How does a protein grip a surface that is greasy in the middle and charged at the rim? That was the problem at this site on the UXT homolog from Neodiprion, where strands and helices offered hydrophobic side chains and exposed backbone, flanked by lysines and arginines. All structures and binding effects described here were a model's plausible estimates, not measurements.

The target sequence: MDPFIAKKVVQFETYVNEVLREDLRKLESKLNEKNLETAEYLQLKSTISTLQSMPSEANNGFKTKLDIGNNFYVQAVIEDSSMVLLDVGLGHFVEFTLDEAVVVINLRLKLLDRQVKNLREESAKTKAHIKLILMSIMELQGMK

The starting nanobody: EVQLVESGGGLVQAGGSLRLSCVASGIDEDDIFMAWYRQPPGNERDWVATISDFLTVYADSVKGRFTVSRDNAKNTLYLQMNSLEPEDTATYYCWDYDAEIWGQGTLVTVSS

Predicted complex (target, then binder):
Amino acid sequence: MDPFIAKKVVQFETYVNEVLREDLRKLESKLNEKNLETAEYLQLKSTISTLQSMPSEANNGFKTKLDIGNNFYVQAVIEDSSMVLLDVGLGHFVEFTLDEAVVVINLRLKLLDRQVKNLREESAKTKAHIKLILMSIMELQGMK
Amino acid sequence: EVQLVESGGGLVQAGGSLRLSCVASGIDEDDIFMAWYRQPPGNERDWVATISDFLTVYADSVKGRFTVSRDNAKNTLYLQMNSLEPEDTATYYCWDYDAEIWGQGTLVTVSS
């Protein structure tokens, strides 16, 4: 094998394995985290929607009995009237009415959707880059 | 790339007023979701206020004294601080929920 070609193959392999595959791993980890967070907010939103649709009289009798999956926040609301504690960042929880909580959750979901789309796009670009470099390595090794 | 730059901090006497600015670049102007935080000397960063297109909320300690606003044309978030107290002394930071980034902060010192 031409020493120049061998050096280029090593450079391409190093770049793929140490830079691009690591970048991809980080993107996919962050994407998974964002997807999990999205699922948690969707579940909470569904739970709050159920609480909002209950008649006033049922709400008064139901306040202490509903267990809805995101237990800490909803049980606090049930005990403390129709209020929900939501994290507004860095572990700072603020009390919201059910209507306000839905607004905040919808804003969070909108941002998460955009963040997920961006991460998927960057992941696809990184995957394509890896494939092109691997094809280039195969061509260089086949030229000898 | 999103960048946030706070300014307008300084020394002010108790009872005075100050307006902080946070200039944002690379932000999508249609989706405002931002916050002000502050870090008192020797303490952890505390939440001050959050603003979006639909909702503005304040920490209890600043309600009625602080107002958050935005100039859409300048892509600038403001914090109007009135009736300042010595306990308001802190480095003030803006935060963008979408980009998940902080500004560098601006120091506010309230003397008694």

Numbering ran sequentially along each chain, without an antibody scheme, and every mutation was in the binder. At the start, binder Tyr37, Trp47 and Trp102 covered the target's Val88, Leu90, His92 and Val94, while acidic loop residues paired with its Lys34, Lys110 and Arg114. Each design was built on the best so far, the incumbent, and compared with it.

## Design 1

The combination p.Thr50Trp + p.Leu55Asn + p.Tyr97Phe + p.Glu100Gln brought a large predicted loss. Leu55 had rested on target Phe96, Tyr97 had hydrogen-bonded to the backbone of target Val88, and Glu100 had paired with target Lys34. No reliable pose emerged, so the blame could not be apportioned.

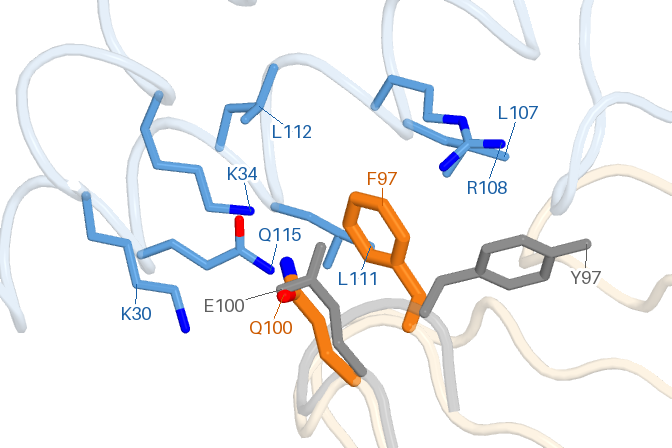
Mutations p.Tyr97Phe + p.Glu100Gln overlaid on the earlier pose near target Lys34 and Arg108, with old side chains gray, new ones orange and the target blue. Each close-up shows one of several predicted models, with close polar atoms joined by dashes; the text goes by what most predictions agree on, which may be fewer bonds.

## Design 2

With p.Ile32Tyr + p.Ser52Leu, the modelled interaction got stronger, making this the incumbent. In CDR2, Ser52 had only grazed target Leu107, whereas leucine reached target Phe96 and Val104, and binder Thr50 gained a hydrogen bond to target Val88's backbone. Tyr32 made little contact, so hydrophobic burial at 52 was the likelier explanation.

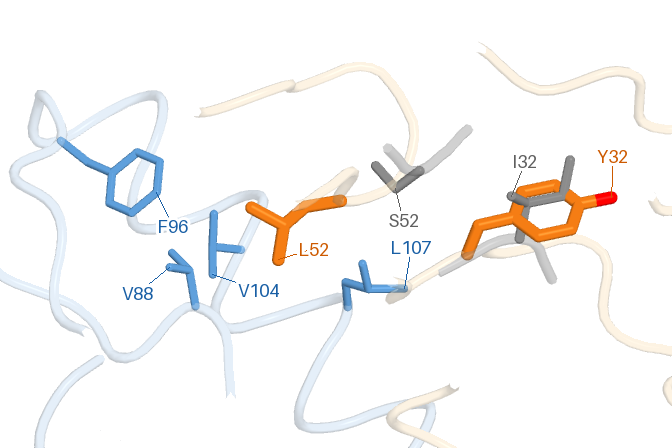
Mutations p.Ile32Tyr + p.Ser52Leu beside target Phe96, Val104 and Leu107.

## Design 3

Predicted affinity fell sharply with p.Tyr32Leu + p.Phe54Trp + p.Leu55Ser + p.Asp98Glu. Phe54 and Leu55 had leaned on target Val103 and Glu100, and Asp98 had paired with target Arg114. The model could not place this variant, leaving the cause open.

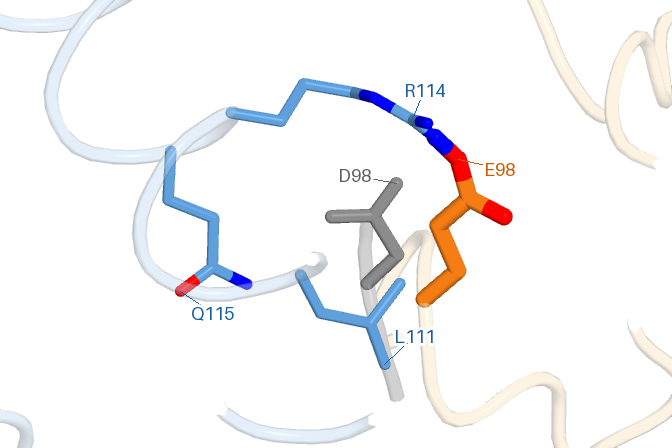
Mutation p.Asp98Glu near target Leu111, Arg114 and Gln115.

## Design 4

The set p.Leu52Val + p.Asp53Gly + p.Tyr97Phe + p.Glu100Asp was predicted to be harmful. Val52 touched target Leu107 but no longer Phe96, and Phe97 lost tyrosine's backbone hydrogen bond to target Gln115. Asp100 kept its charge but neither salt bridge to target Lys30 and Lys34, perhaps for lack of reach.

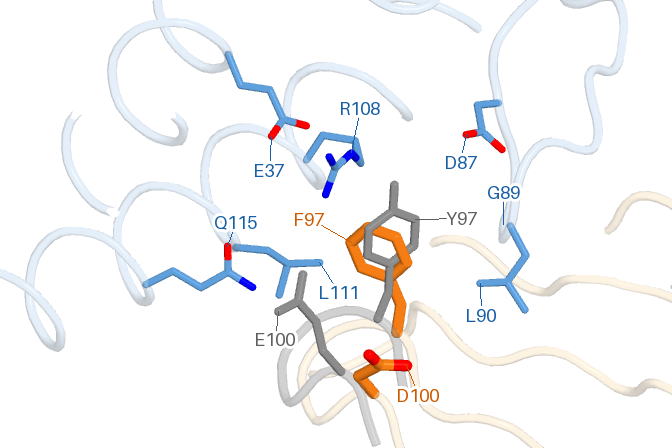
Mutations p.Tyr97Phe + p.Glu100Asp with target Gly89, Arg108 and Gln115.

## Design 5

For p.Phe33Leu + p.Asp98Tyr, predicted affinity held level. The smaller Leu33 gave up target Val88 and Leu107. Tyr98 traded the salt bridge with target Arg114 for packing against it and a hydrogen bond to target Asn118, which may have compensated.

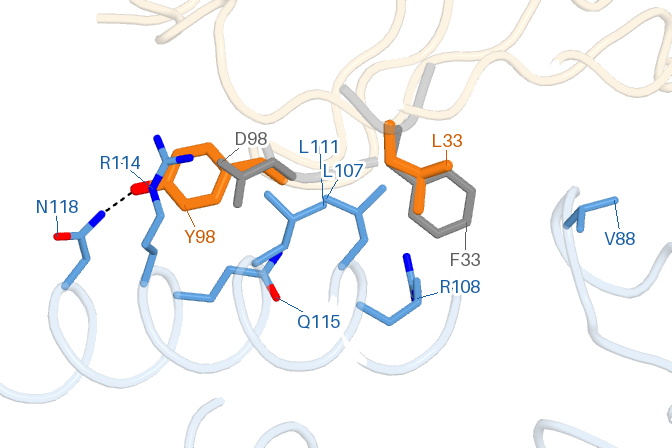
Mutations p.Phe33Leu + p.Asp98Tyr near target Leu107, Arg114 and Asn118.

## Design 6

The pair p.Tyr32Gly + p.Phe33Tyr was predicted to be harmless. Tyr33's hydroxyl reached the backbone of target Val88, while binder Thr50 stopped packing there. Removing the ring at 32 sacrificed little contact, consistent with a minor role in design 2.

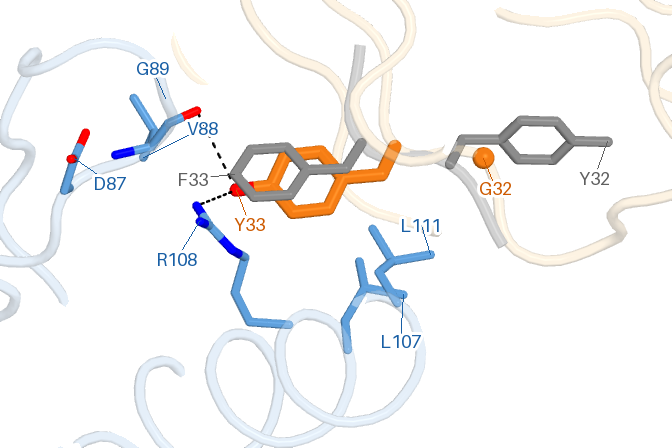
Mutations p.Tyr32Gly + p.Phe33Tyr near target Val88 and Leu107.

## Design 7

After p.Val57Trp + p.Trp95Val, the modelled interaction was about as strong as before. Trp57 exchanged target Val94 for Val104, and Val95 still touched target Leu90. The binder shifted, apparently rearranging contacts without net benefit.

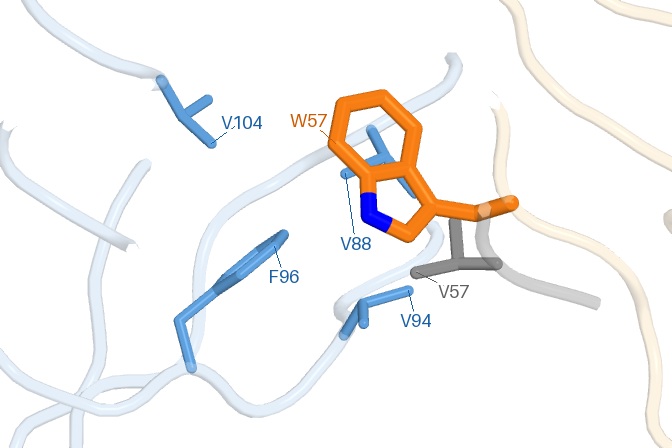
Mutation p.Val57Trp among target Val88, Val94, Phe96 and Val104.

## Design 8

Neither gain nor loss was predicted for p.Asp31Thr + p.Tyr97His. Position 31 swapped a salt bridge with target Lys110 for a backbone hydrogen bond to target Arg114, and His97 lost tyrosine's hold on target Gly89 and Gln115. Extra CDR2 packing on target Leu107 possibly balanced this.

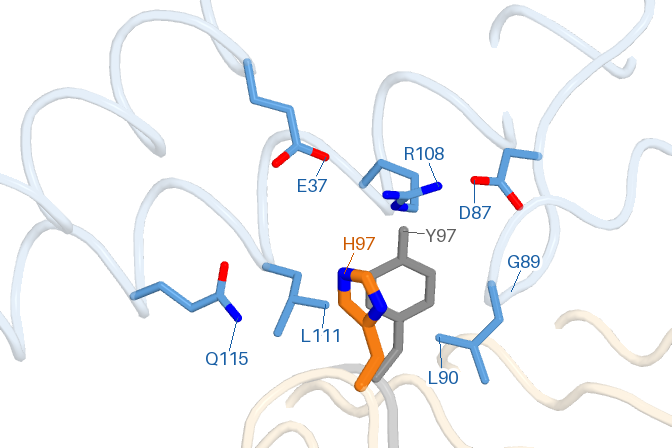
Mutation p.Tyr97His near target Gly89, Arg108 and Gln115.

## Design 9

Predicted affinity increased with p.Phe54Asp + p.Tyr97Arg, which became the incumbent. Asp54 abandoned phenylalanine's contact with target Val103, but in CDR3, Arg97 formed a salt bridge with target Glu37, despite the like charge of target Arg108 nearby. The pose shifted, setting Leu52 against target Leu107 and Arg108. The new ion pair plausibly helped, although neither mutation was tested alone.

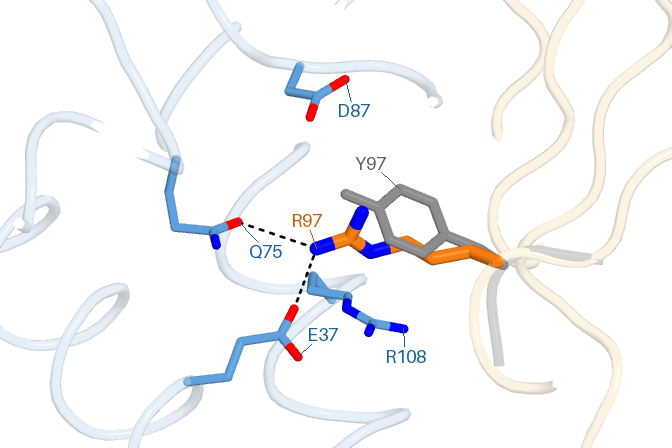
Mutation p.Tyr97Arg near target Glu37 and Arg108, with the old binder overlaid on the new pose.

## Design 10

A predicted loss followed p.Tyr32Glu + p.Arg97Trp. Glu32 paired with target Lys110, while binder Asp53 lost that partner. Trp97 packed broadly on target Val88, Gly89, Arg108 and Leu111, but the bridge to target Glu37 vanished and the pose moved. Added bulk seemed a poor substitute for that charge pair.

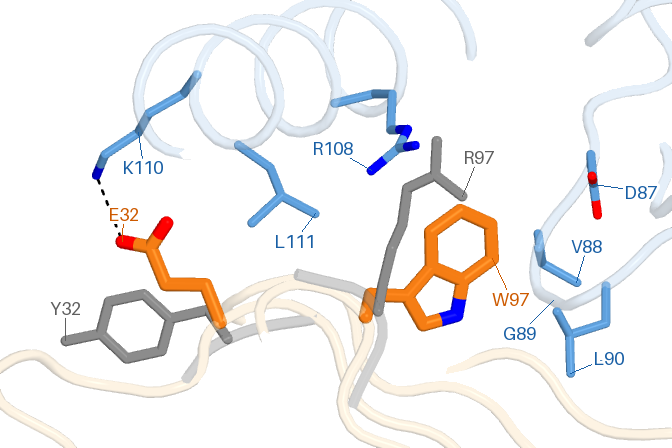
Mutations p.Tyr32Glu + p.Arg97Trp near target Val88, Arg108 and Lys110, with the old binder overlaid on the new pose.

## Design 11

The modelled interaction got much weaker with p.Asp30Glu + p.Leu52Trp. Asp30 had paired with target Arg114, and Leu52 had nestled against target Leu107 and Arg108. An indole may have been too large there, but no dependable pose was available to show it.

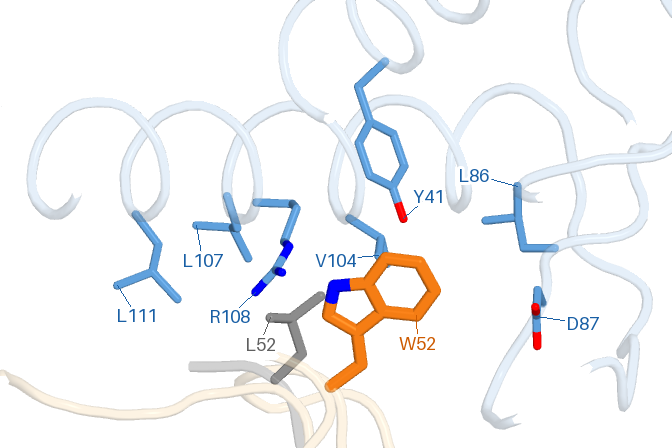
Mutation p.Leu52Trp near target Val104, Leu107 and Arg108.

## Design 12

Introducing p.Asp53Leu + p.Ala99Asn left predicted affinity essentially unchanged. Position 53 exchanged its salt bridge with target Lys110 for packing on target Leu111, apparently an even trade. Position 99 made no lasting contact with either side chain.

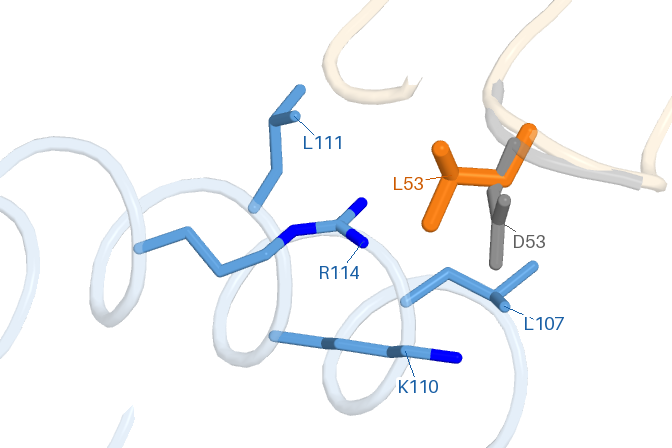
Mutation p.Asp53Leu beside target Leu107, Lys110 and Leu111.

## Design 13

The mutations p.Tyr32Asn + p.Phe33Arg + p.Leu52Gln + p.Val57Lys were predicted to be very harmful. The last three replaced hydrophobic groups that had covered target Val88, Val94, Leu107 and Arg108. No credible pose remained; burying polar groups and adding positive charge near target Arg108 were both possible causes.

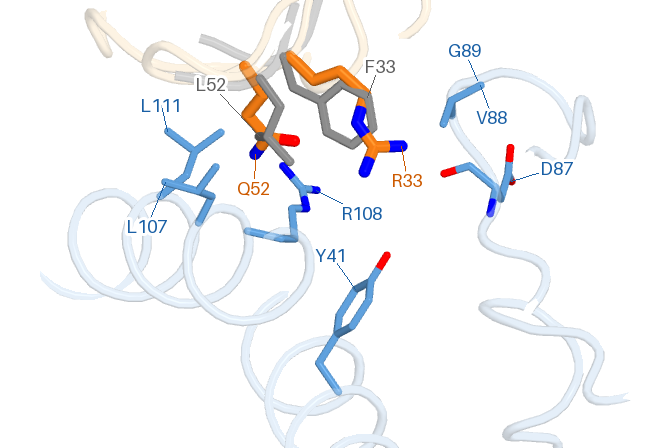
Mutations p.Phe33Arg + p.Leu52Gln overlaid on the earlier pose near target Val88, Leu107 and Arg108.

## Design 14

With p.Asp30Gln + p.Val57Ile, the prediction hardly moved. Gln30 only brushed target Arg114, where aspartate had made a salt bridge, and the larger Ile57 added target Phe96 to its contact with Val94.

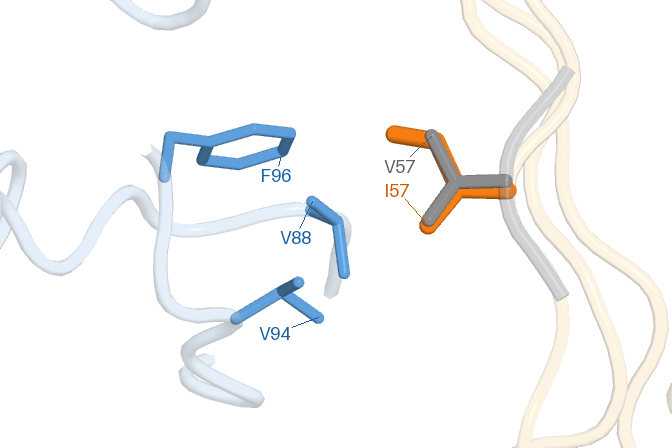
Mutation p.Val57Ile near target Val88, Val94 and Phe96.

## Design 15

Combining p.Asp30Gln + p.Thr50Tyr caused a steep decrease in predicted affinity. Gln30 had just been tolerated, so suspicion fell on Tyr50. Threonine had packed against target Val88 and bonded to its backbone. As with Trp50 in design 1, the model found no convincing pose, suggesting little room for a ring.

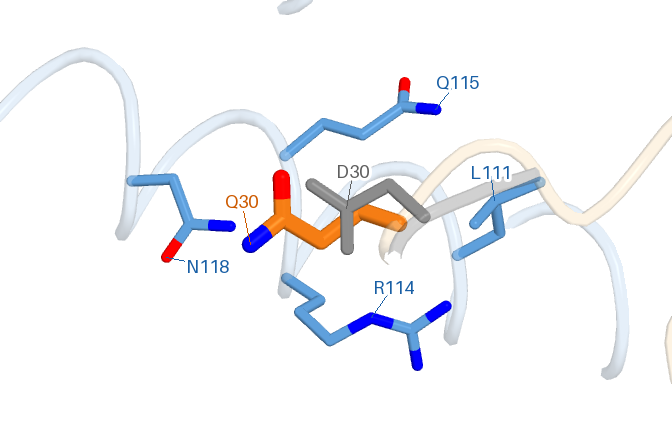
Mutation p.Asp30Gln overlaid on the earlier pose near target Arg114 and Asn118.

## Design 16

The model rated p.Asp30Ala + p.Leu55Trp as neutral. Ala30 lost the bridge to target Arg114, which again looked dispensable. Trp55 kept leucine's contacts with target Val104 and Leu107 and added Phe96.

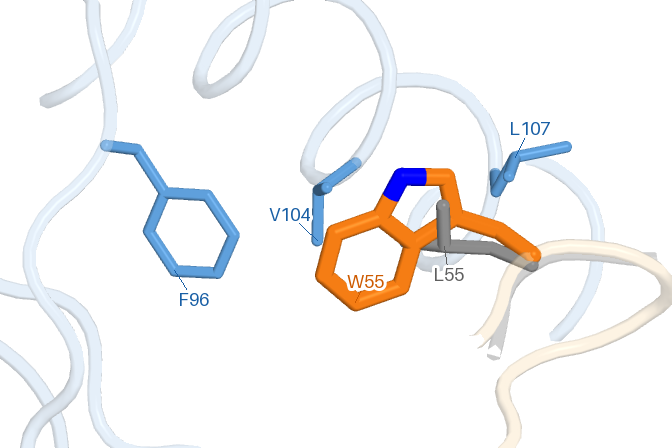
Mutation p.Leu55Trp against target Phe96, Val104 and Leu107.

## Design 17

A predicted gain came with p.Phe33Gln + p.Asp53Leu + p.Val57Ile + p.Ala99Asn, the new incumbent. In CDR1, Gln33 hydrogen-bonded to target Arg108, where phenylalanine had only packed. Leu53 lay along target Leu107, Lys110 and Leu111, and Ile57 met target Phe96. The other three mutations had appeared in neutral designs, which pointed to Gln33, though the combination may have been necessary.

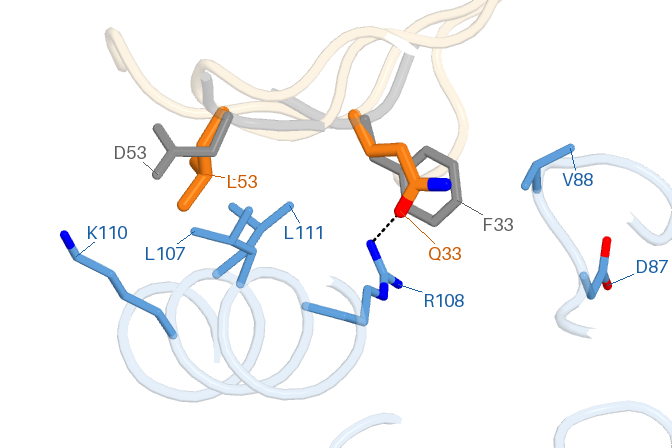
Mutations p.Phe33Gln + p.Asp53Leu near target Leu107, Arg108 and Leu111.

## Design 18

For p.Leu52Ile + p.Asp98Leu, the predicted loss was large, and no trustworthy pose was found. Asp98 had by now bridged target Lys34 and Arg108 and hydrogen-bonded to Gln115, none of which a leucine side chain could do. Isoleucine's different branching might also have disturbed packing on target Leu107.

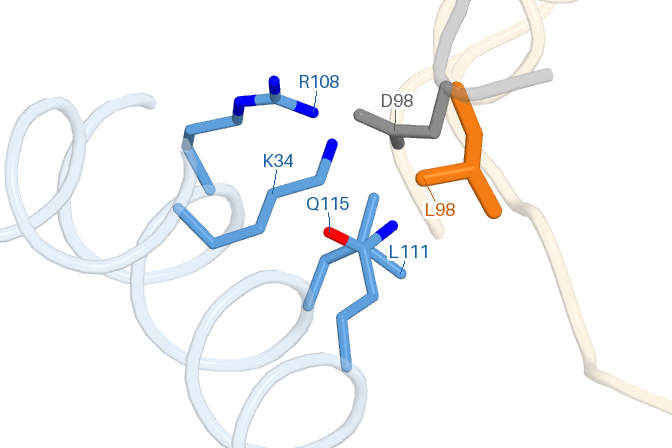
Mutation p.Asp98Leu near target Lys34, Arg108 and Gln115.

## What the predictions favored

Design 17 was the best overall, carrying the mutations of designs 2, 9 and 17. Its predicted binding was far stronger than the start's, with moderate confidence in the interface.

Its sequence: EVQLVESGGGLVQAGGSLRLSCVASGIDEDDYQMAWYRQPPGNERDWVATILLDLTIYADSVKGRFTVSRDNAKNTLYLQMNSLEPEDTATYYCWDRDNEIWGQGTLVTVSS

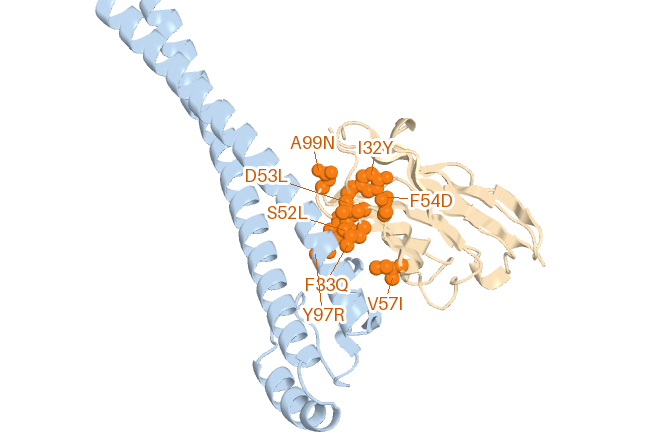
The final complex, with the target pale blue, the binder pale orange and side chains differing from the start as orange spheres.

The predictions favored a hydrophobic center. Framework Tyr37, Trp47 and Trp102, which were never varied, covered the target's stretch from Val88 to Val94, with a small Thr50 bonding to its backbone. Binder leucines at 52, 53 and 55 lay against the target helix around Leu107, and Ile57 against target Phe96. Around this, the model preferred matched polar partners: binder Gln33 for target Arg108, Arg97 for target Glu37, and Asp98 for target Lys34 and Arg108, although Tyr98 was tolerated in an earlier pose.

The changes to avoid, with the caution that each came alongside others, were rings at binder position 50, replacing Leu52, small polar residues at 55, and giving up the charged pair at 97 and 98.